Student: The target is a GNAT family acetyltransferase from Burkholderiales: MSTPATTSRHQVCSPDAHVELSLNSEGGLAGYTVFNRLVELERRADRYLRAPHSKYDPAYQRRGLATAVYRWGLDAGLCLMTGARQSPGAHALWHALARRYELGYVDLRSKTLRYLGPQVRPQVLDDLHTRMILLGQGWTMDGFCAAAGMR

The starting nanobody, numbered sequentially along its chain, is: QVQLVESGGGSVQPGESLRLSCQASGRILKIFIMAWYRQAPGKQRELVARIYSDGRIEYGDSAWGRFTISRDNTRNTVYLQMTSLNVEDTAVYYCNGIFLIRRGRLTLEDYWGRGTQVTVSS

Computed backbone of the complex, before any changes:
């Protein structure tokens, strides 16, 4: 996926677009990062917001590759959201990205997002409805909230 | 397609220095990682140094304190400055890279150069 030539702040890609970077090595497929659609949200969100998932062969783990691919997506203007639970490694990756990109917390219920702020208490972080988001290049939190229809 | 071409190898005496270069060419959208590996006769290929897209560097045990990796993004070139060379540094040095490429769709691809010989002898 690449950034469209001309888009509004609410659109980075087609909502139906499959967005994936595969890693090919001498021995074939060695891993991938996929930017999944969020089935818990209305389809209009698929134009600018995705849930990334990475899997790499051991030889490519701990080399910053997933971080680099996530940054590539963020720099193209894509916003990213976590799933309901994160491994400690995934959590650390998102906080490392937050050094360069705006991070926020949202509550996801009934296909609706509600902004919780740039930080949340530990009890809120453990809630299955709490998600972290990272804003891609060109986004503000106000713009993201408007695109997502937040109150 | 991407090609990696190493240069700067040769024969030197112990204590001398060499600078290896590796230039990446082709339709590269982004360089994610570049690295140097080496393989001495009868030994397995080993990491010498790696540089990431964010500038972070990782050195293999054999390079500690004597070798420096650096990168020129305007020329898609990575360098290995080797100092205080000794006989144990004799090997073929290989350039390696992971690049963002378009093959219909976007992919990351892992490429190797053909290598450059470094020989350290009296």
């Amino acid at each position: 996926m690449s950034t469209p030539a001309t888009t509004s702040r609410h659109q980075v890609c087609s909502p139906d677009a499959h967005v994936e970077l595969s890693l090919n090595s001498e021995g074939g497929l060695a891993g991938y990062t996929v930017f999944n659609r969020l089935v818990e949200l209305e389809r209009r969100a698929d134009r600018y917001l995705r849930a990334p998932h990475s899997k790499y062969d051991p030889a490519y783990q701990r080399r910053g590759l997933a971080t680099a691919v996530y940054r590539w997506g963020l720099d193209a203007g894509l916003c990213l959201m976590t799933g309901a639970r994160q491994s400690p490694g995934a959590h650390a990756l998102w906080h490392a990205l937050a050094r360069r990109y705006e991070l926020g917390y949202v509550d996801l219920r009934s296909k609706t997002l509600r902004y919780l702020g740039p930080q949340v208490r530990p009890q809120v972080l453990d809630d299955l409805h709490t998600r972290m988001i990272l804003l891609g290049q060109g986004w503000t939190m106000d713009g993201f909230c408007a695109a997502a229809g937040m109150r | 397609q991407v090609q990696l071409v190493e240069s700067g190898g040769g024969s030197v005496q112990p204590g001398e220095s060499l600078r290896l270069s590796c230039q990446a060419s082709g339709r590269i959208l982004k360089i994610f990682i570049m690295a140097w590996y080496r393989q001495a006769p009868g030994k397995q290929r080993e990491l010498v140094a790696r540089i990431y897209s964010d500038g972070r560097i990782e050195y293999g045990d054999s390079a500690w304190g004597r070798f420096t990796i650096s990168r020129d993004n305007t020329r898609n070139t990575v360098y290995l400055q080797m100092t205080s060379l000794n006989v144990e540094d004799t090997a073929v040095y290989y350039c390696n890279g992971i690049f963002l490429i378009r093959r219909g769709r976007l992919t990351l691809e892992d490429y190797w150069g053909r290598g450059t010989q470094v020989t350290v002898s009296s």

Where do they meet?

Tutor: The target offers a strand around Leu21 to Asn24, helical surface including Tyr60, Ala68, Arg71 and Trp72, and a loop carrying Arg63. All structures and outcomes here are unverified predictions, computed rather than measured. Each candidate is compared with the parent, the best design so far.

Student: Does L108V hold the target more firmly than the parent does?

Tutor: No, less firmly, by prediction. In CDR3, Leu108 packs against the target's Leu21 and Leu23, and its backbone hydrogen-bonds to Ser22 and Asn24. Valine yields no reliable pose, perhaps because it is too short to fill that space.

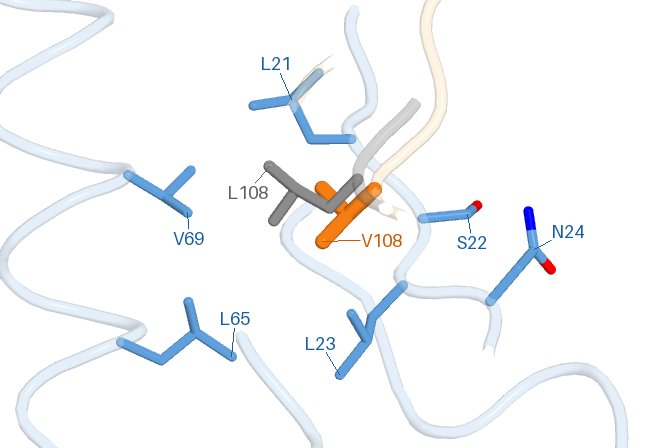
L108V overlaid on the parent's pose near Leu21 and Leu23, with the old side chain gray, the new orange and target residues blue. Throughout, dashed lines are the polar contacts of just the one model drawn; the text goes by what most predictions agree on, which may be fewer bonds.

Student: Does F32Y+L106Q improve or worsen binding?

Tutor: It is predicted to worsen it. Phe32 in CDR1 rests on the target's Ala68, Val69 and Trp72, and Leu106 in CDR3 also touches Trp72. Both changes bring polarity to a greasy patch, which may be why the pose becomes uncertain.

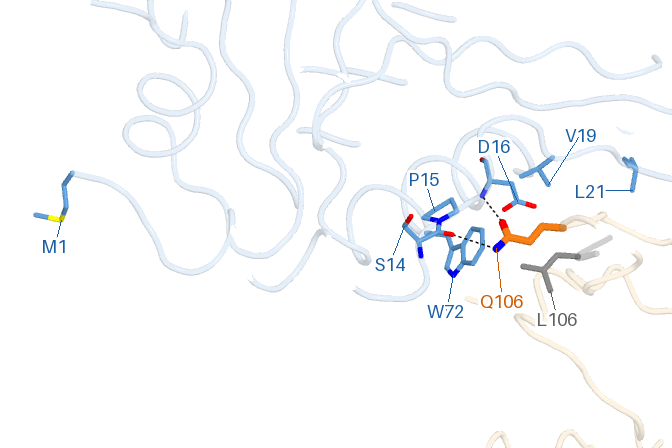
L106Q near target Leu21 and Trp72.

Student: Characterise the effect of I33L+D110Y.

Tutor: Very unfavourable in the model, with no dependable pose. Ile33 only grazes the target's Arg63, whereas Asp110 hydrogen-bonds to Tyr60 and, through its backbone, to Asn24. Replacing that small acid with a ring seems the likelier problem, though the changes aren't separated.

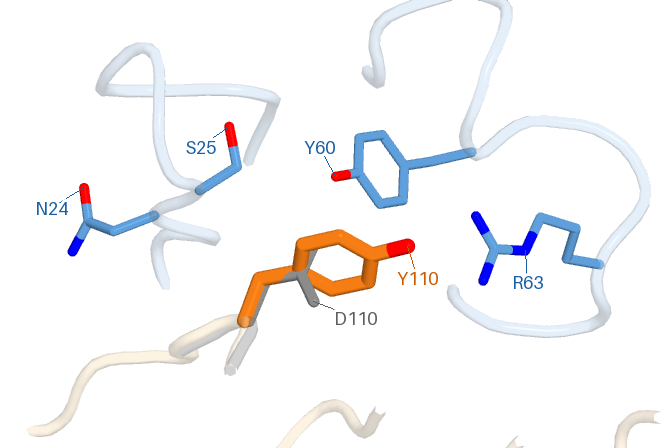
D110Y overlaid on the parent's pose near target Asn24, Tyr60 and Arg63.

Student: I'm curious whether D110P gives a firmer hold.

Tutor: No, a far weaker one is expected, and the pose is unresolved. Proline has neither a backbone NH nor an acidic group, so it probably disrupts both bonds, to the target's Asn24 and Tyr60.

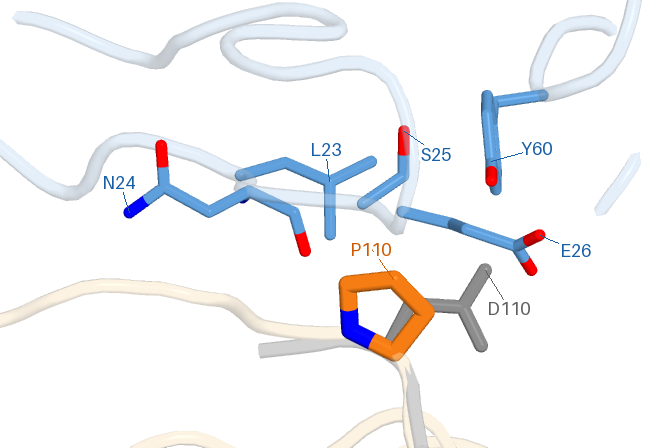
D110P overlaid on the parent's pose near target Asn24 and Tyr60.

Student: Can you tell me whether Y52E helps or hurts?

Tutor: It improves predicted binding and becomes the parent. Tyr52 in CDR2 packs against the target's Arg63, while glutamate only brushes Arg63 and Gly64. The contacts don't explain the gain, though an acid may ease repulsion between Arg63 and the binder's Arg50.

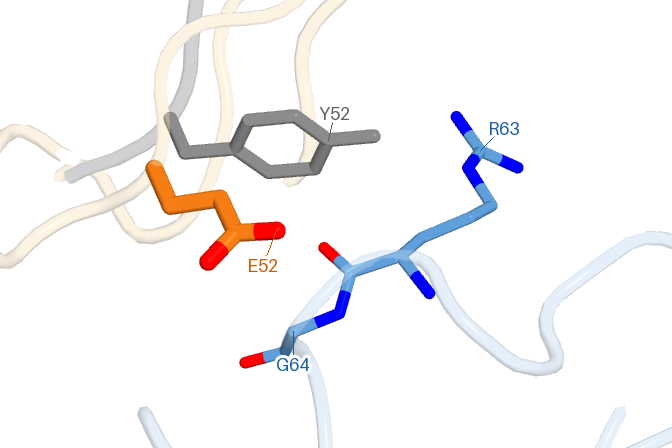
Y52E beside target Arg63 and Gly64.

Student: What is the effect of E52P+D54N+I98P?

Tutor: Strongly unfavourable, by prediction, and no pose is trustworthy. In the parent, Asp54 forms a salt bridge with the target's Arg71, and Ile98 packs on Tyr60 and Leu65. Two acids disappear and two prolines could distort the loops, so no single change takes the blame.

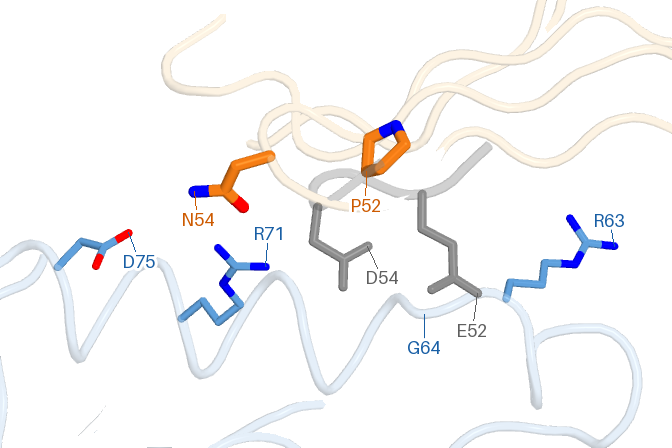
D54N and E52P near target Arg63, Gly64 and Arg71.

Student: Is the target held more firmly with I33D+L106Q?

Tutor: No, far less firmly in the model, without a settled pose. Ile33 now lies against the target's Arg63 and Leu65, and Leu106 against Leu21 and Trp72. Polar replacements probably spoil that packing.

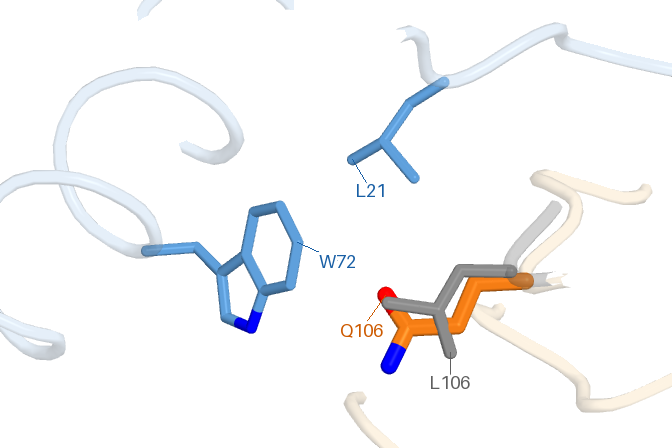
L106Q overlaid on the parent's pose near target Leu21 and Trp72.

Student: Does D54G strengthen or weaken binding?

Tutor: It weakens it, as computed. Glycine gives up the salt bridge to the target's Arg71 and only skims Arg71 and Arg100. In this parent, that loss seems to outweigh a new contact between the binder's Ile98 and target Leu23.

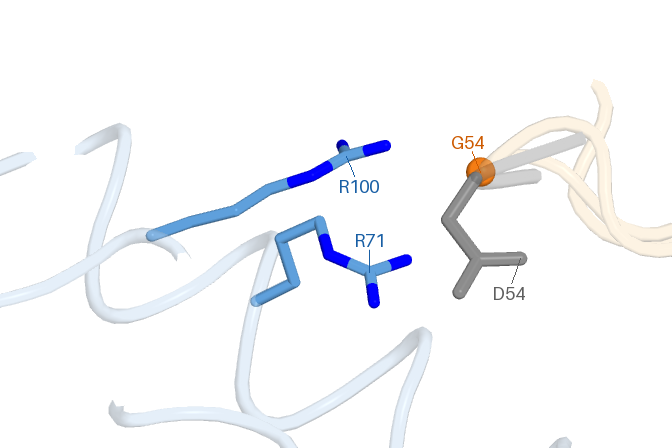
D54G near target Arg71 and Arg100.

Student: How would you characterise F32L+E52Q+E58V?

Tutor: Neutral: predicted binding is about the same, so the parent stays. Leu32 keeps only the target's Ala68, Gln52 packs on Arg63, and Val58 loses a faint touch on Arg62. The binder's Asp54 loses its salt bridge while Leu108 gains target Val69, so losses and gains may cancel.

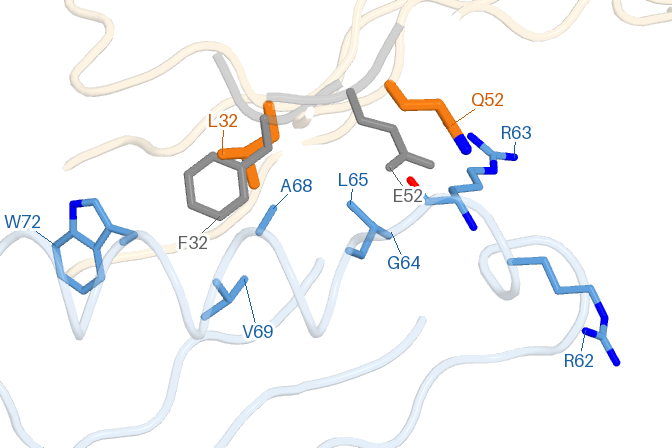
F32L and E52Q near target Arg63, Ala68, Val69 and Trp72.

Student: Would F32L+L108E+D110G tighten the hold?

Tutor: No, it is expected to be much looser, with no credible pose. Besides shrinking Phe32, this puts a charge where Leu108 meets the target's Leu21 and Leu23, and removes the side chain bonded to Tyr60. Either CDR3 change could be costly.

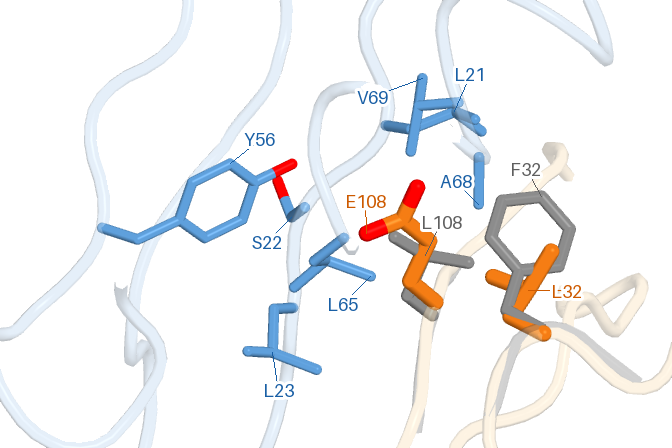
L108E and F32L overlaid on the parent's pose near target Leu21, Leu23 and Ala68.

Student: Does S53N+D110E improve or worsen binding?

Tutor: It improves it in the model, and both changes carry forward. Glu110 keeps the bonds to the target's Asn24 and Tyr60, and its longer side chain adds a salt bridge to Arg63. That plausibly drives the gain, since Asn53 loses serine's light touch on Ala68 and Arg71, and Asp54 loses its bridge, but neither change is tested alone.

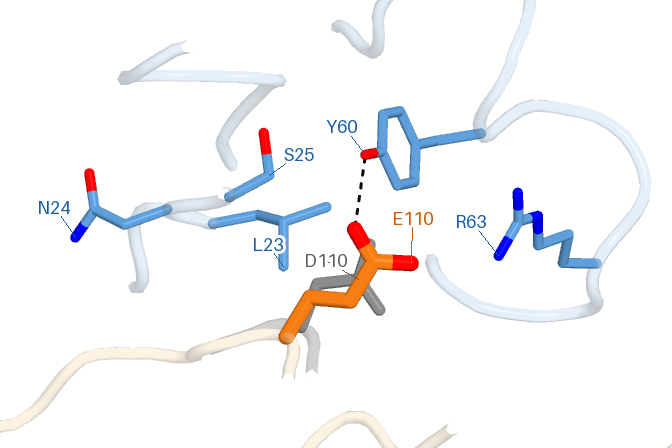
D110E among target Asn24, Tyr60 and Arg63.

Student: Describe the effect of I33Q+L106I.

Tutor: Neutral by prediction, so it isn't kept. Gln33 trades packing on the target's Arg63 for hydrogen bonds to it and still touches Leu65. Ile106 stays hydrophobic, adding Leu21 to its Trp72 contact. Even with Asp54's bridge restored, the extra contacts bring no clear gain.

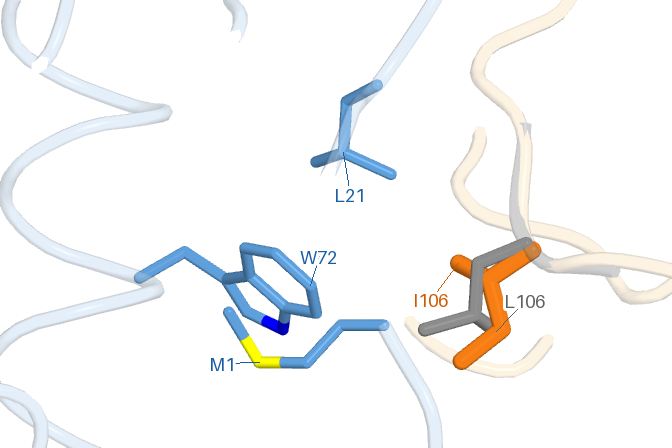
L106I beside target Leu21 and Trp72.

Student: I wonder whether E109V binds more firmly.

Tutor: No, about as firmly, in the model. Glutamate and valine both barely reach the target's Leu23 and Asn24, suggesting this side chain matters little. The binder's Asn53 gains a hydrogen bond to target Arg71, but the parent stands.

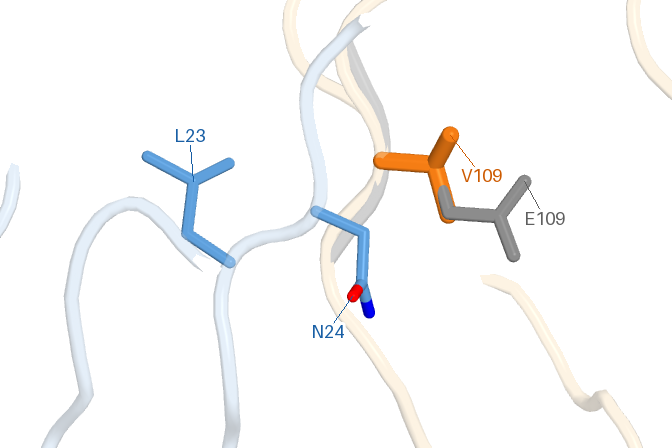
E109V near target Leu23 and Asn24.

Student: Does L108S help or hurt?

Tutor: It is predicted to hurt badly, leaving the pose undetermined. Serine could still make the backbone bonds to the target's Ser22 and Asn24, but cannot cover Leu23 as leucine does. Together with the valine result, this suggests hydrophobic bulk matters here.

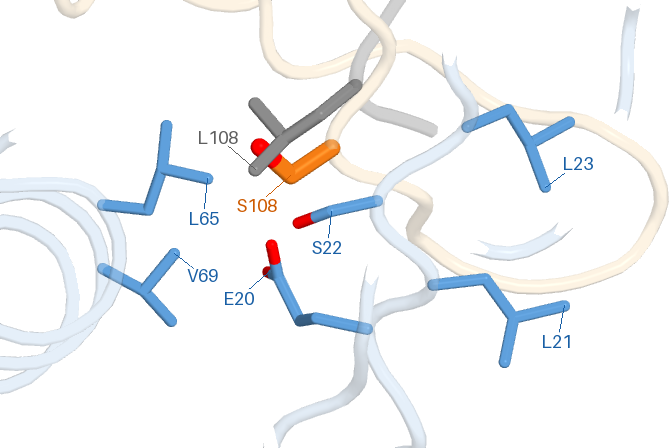
L108S near target Leu21, Ser22 and Leu23.

Student: Characterise L29I+D54G+E109Q for me.

Tutor: Neutral: computed binding hardly moves, and the parent remains. Position 29 has no steady contact either way, and Gln109 gains a hydrogen bond to the backbone of target Asn24. Asp54 only grazes the target's Arg71 in this parent, so glycine probably has little to lose.

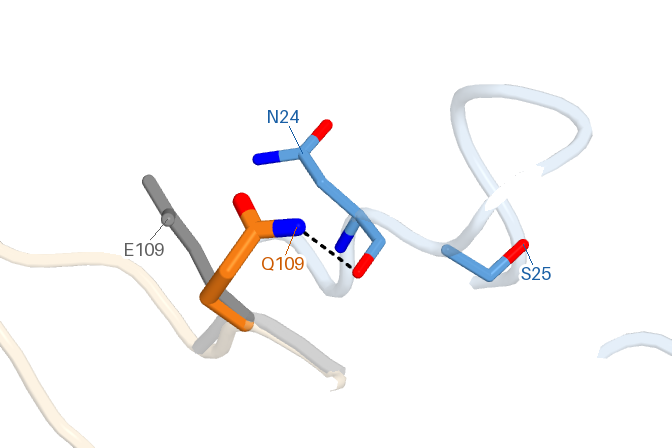
E109Q beside target Asn24 and Ser25.

Student: Does F32L+D54G+L100I hold the target more firmly?

Tutor: Yes, by prediction, and it becomes the parent. Leu32 keeps just the target's Ala68, Ile100 preserves packing on Leu21 and Trp72, and Gly54's backbone hydrogen-bonds to Arg100. The binder's Lys30 now reaches target Trp72, and Asn53 engages Ala68 and Arg71, though Leu108 loses its bond to Asn24. The loops seem to resettle, and no one change earns the credit.

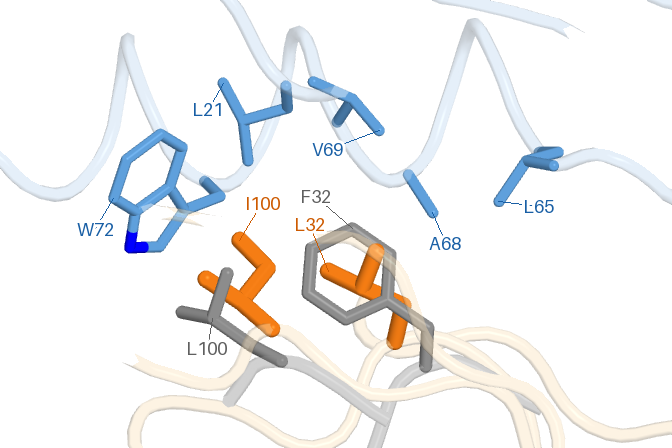
F32L and L100I near target Leu21, Ala68 and Trp72.

Student: Can you tell me whether G54D+E110D improves or worsens binding?

Tutor: It worsens it, in the model. Asp54 forms salt bridges with the target's Arg71 and Arg100, but Asp110 loses the one to Arg63, and the binder's Asn53 stops packing on Arg71. The bridge from position 110 may be the more valuable.

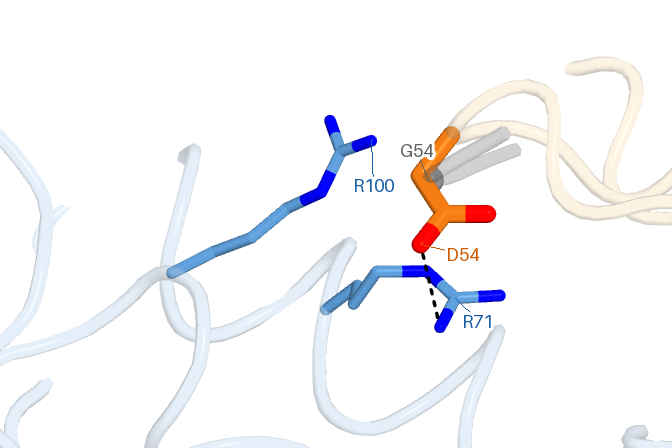
G54D beside target Arg71 and Arg100.

Student: What effect does K30L+N53E have?

Tutor: Unfavourable: predicted binding suffers. Leu30 still packs on the target's Trp72, and Glu53 trades a hydrogen bond to Ala68's backbone for a salt bridge with Arg71. Meanwhile the binder's Asn96 and Glu110 lose their bonds to target Arg63, and Gly54 its bond to Arg100, which probably costs more.

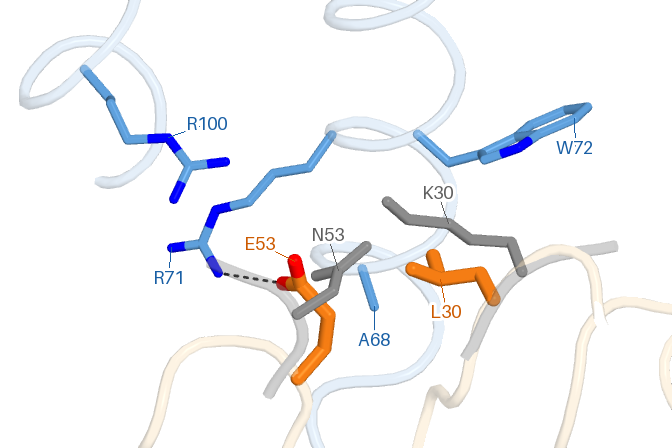
N53E and K30L near target Ala68, Arg71 and Trp72.

Student: Which design is best overall?

Tutor: The one carrying F32L+Y52E+S53N+D54G+L100I+D110E. It has a confident modelled interface and is predicted to bind far better than the start: QVQLVESGGGSVQPGESLRLSCQASGRILKILIMAWYRQAPGKQRELVARIENGGRIEYGDSAWGRFTISRDNTRNTVYLQMTSLNVEDTAVYYCNGIFIIRRGRLTLEEYWGRGTQVTVSS

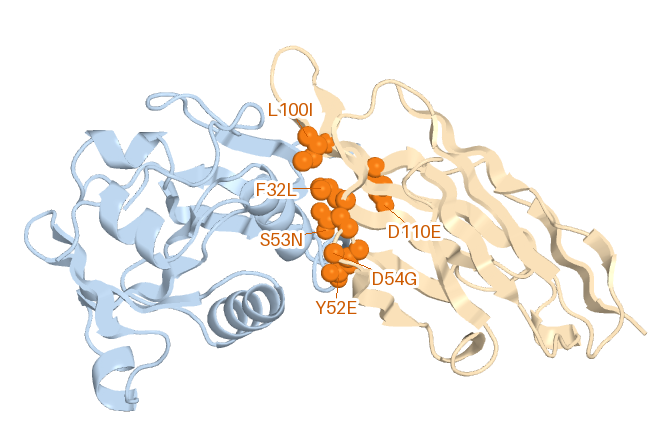
The final complex, target pale blue and binder pale orange, with side chains that differ from the start as orange spheres.

Student: So what does this target want from a binder?

Tutor: The predictions favour a hydrophobic core with well-placed polar contacts around it. Keep Leu108 against the target's Leu21 and Leu23, with its backbone paired to Ser22. Keep binder positions 32, 98, 100 and 106 nonpolar, covering the target's Ala68, Leu65, Leu21 and Trp72.

At binder position 110, the favoured glutamate reaches both target Tyr60 and Arg63. Glutamate also beats tyrosine at 52, and Asn53 and Gly54 suit the final arrangement against the target's Ala68, Arg71 and Arg100. Binder position 109 looks tolerant.

The predictions argue against small or charged residues at 108, proline at 110, and probably glutamine at 106. Nor do they reward salt bridges to the target's Arg71 when the one to Arg63 is lost.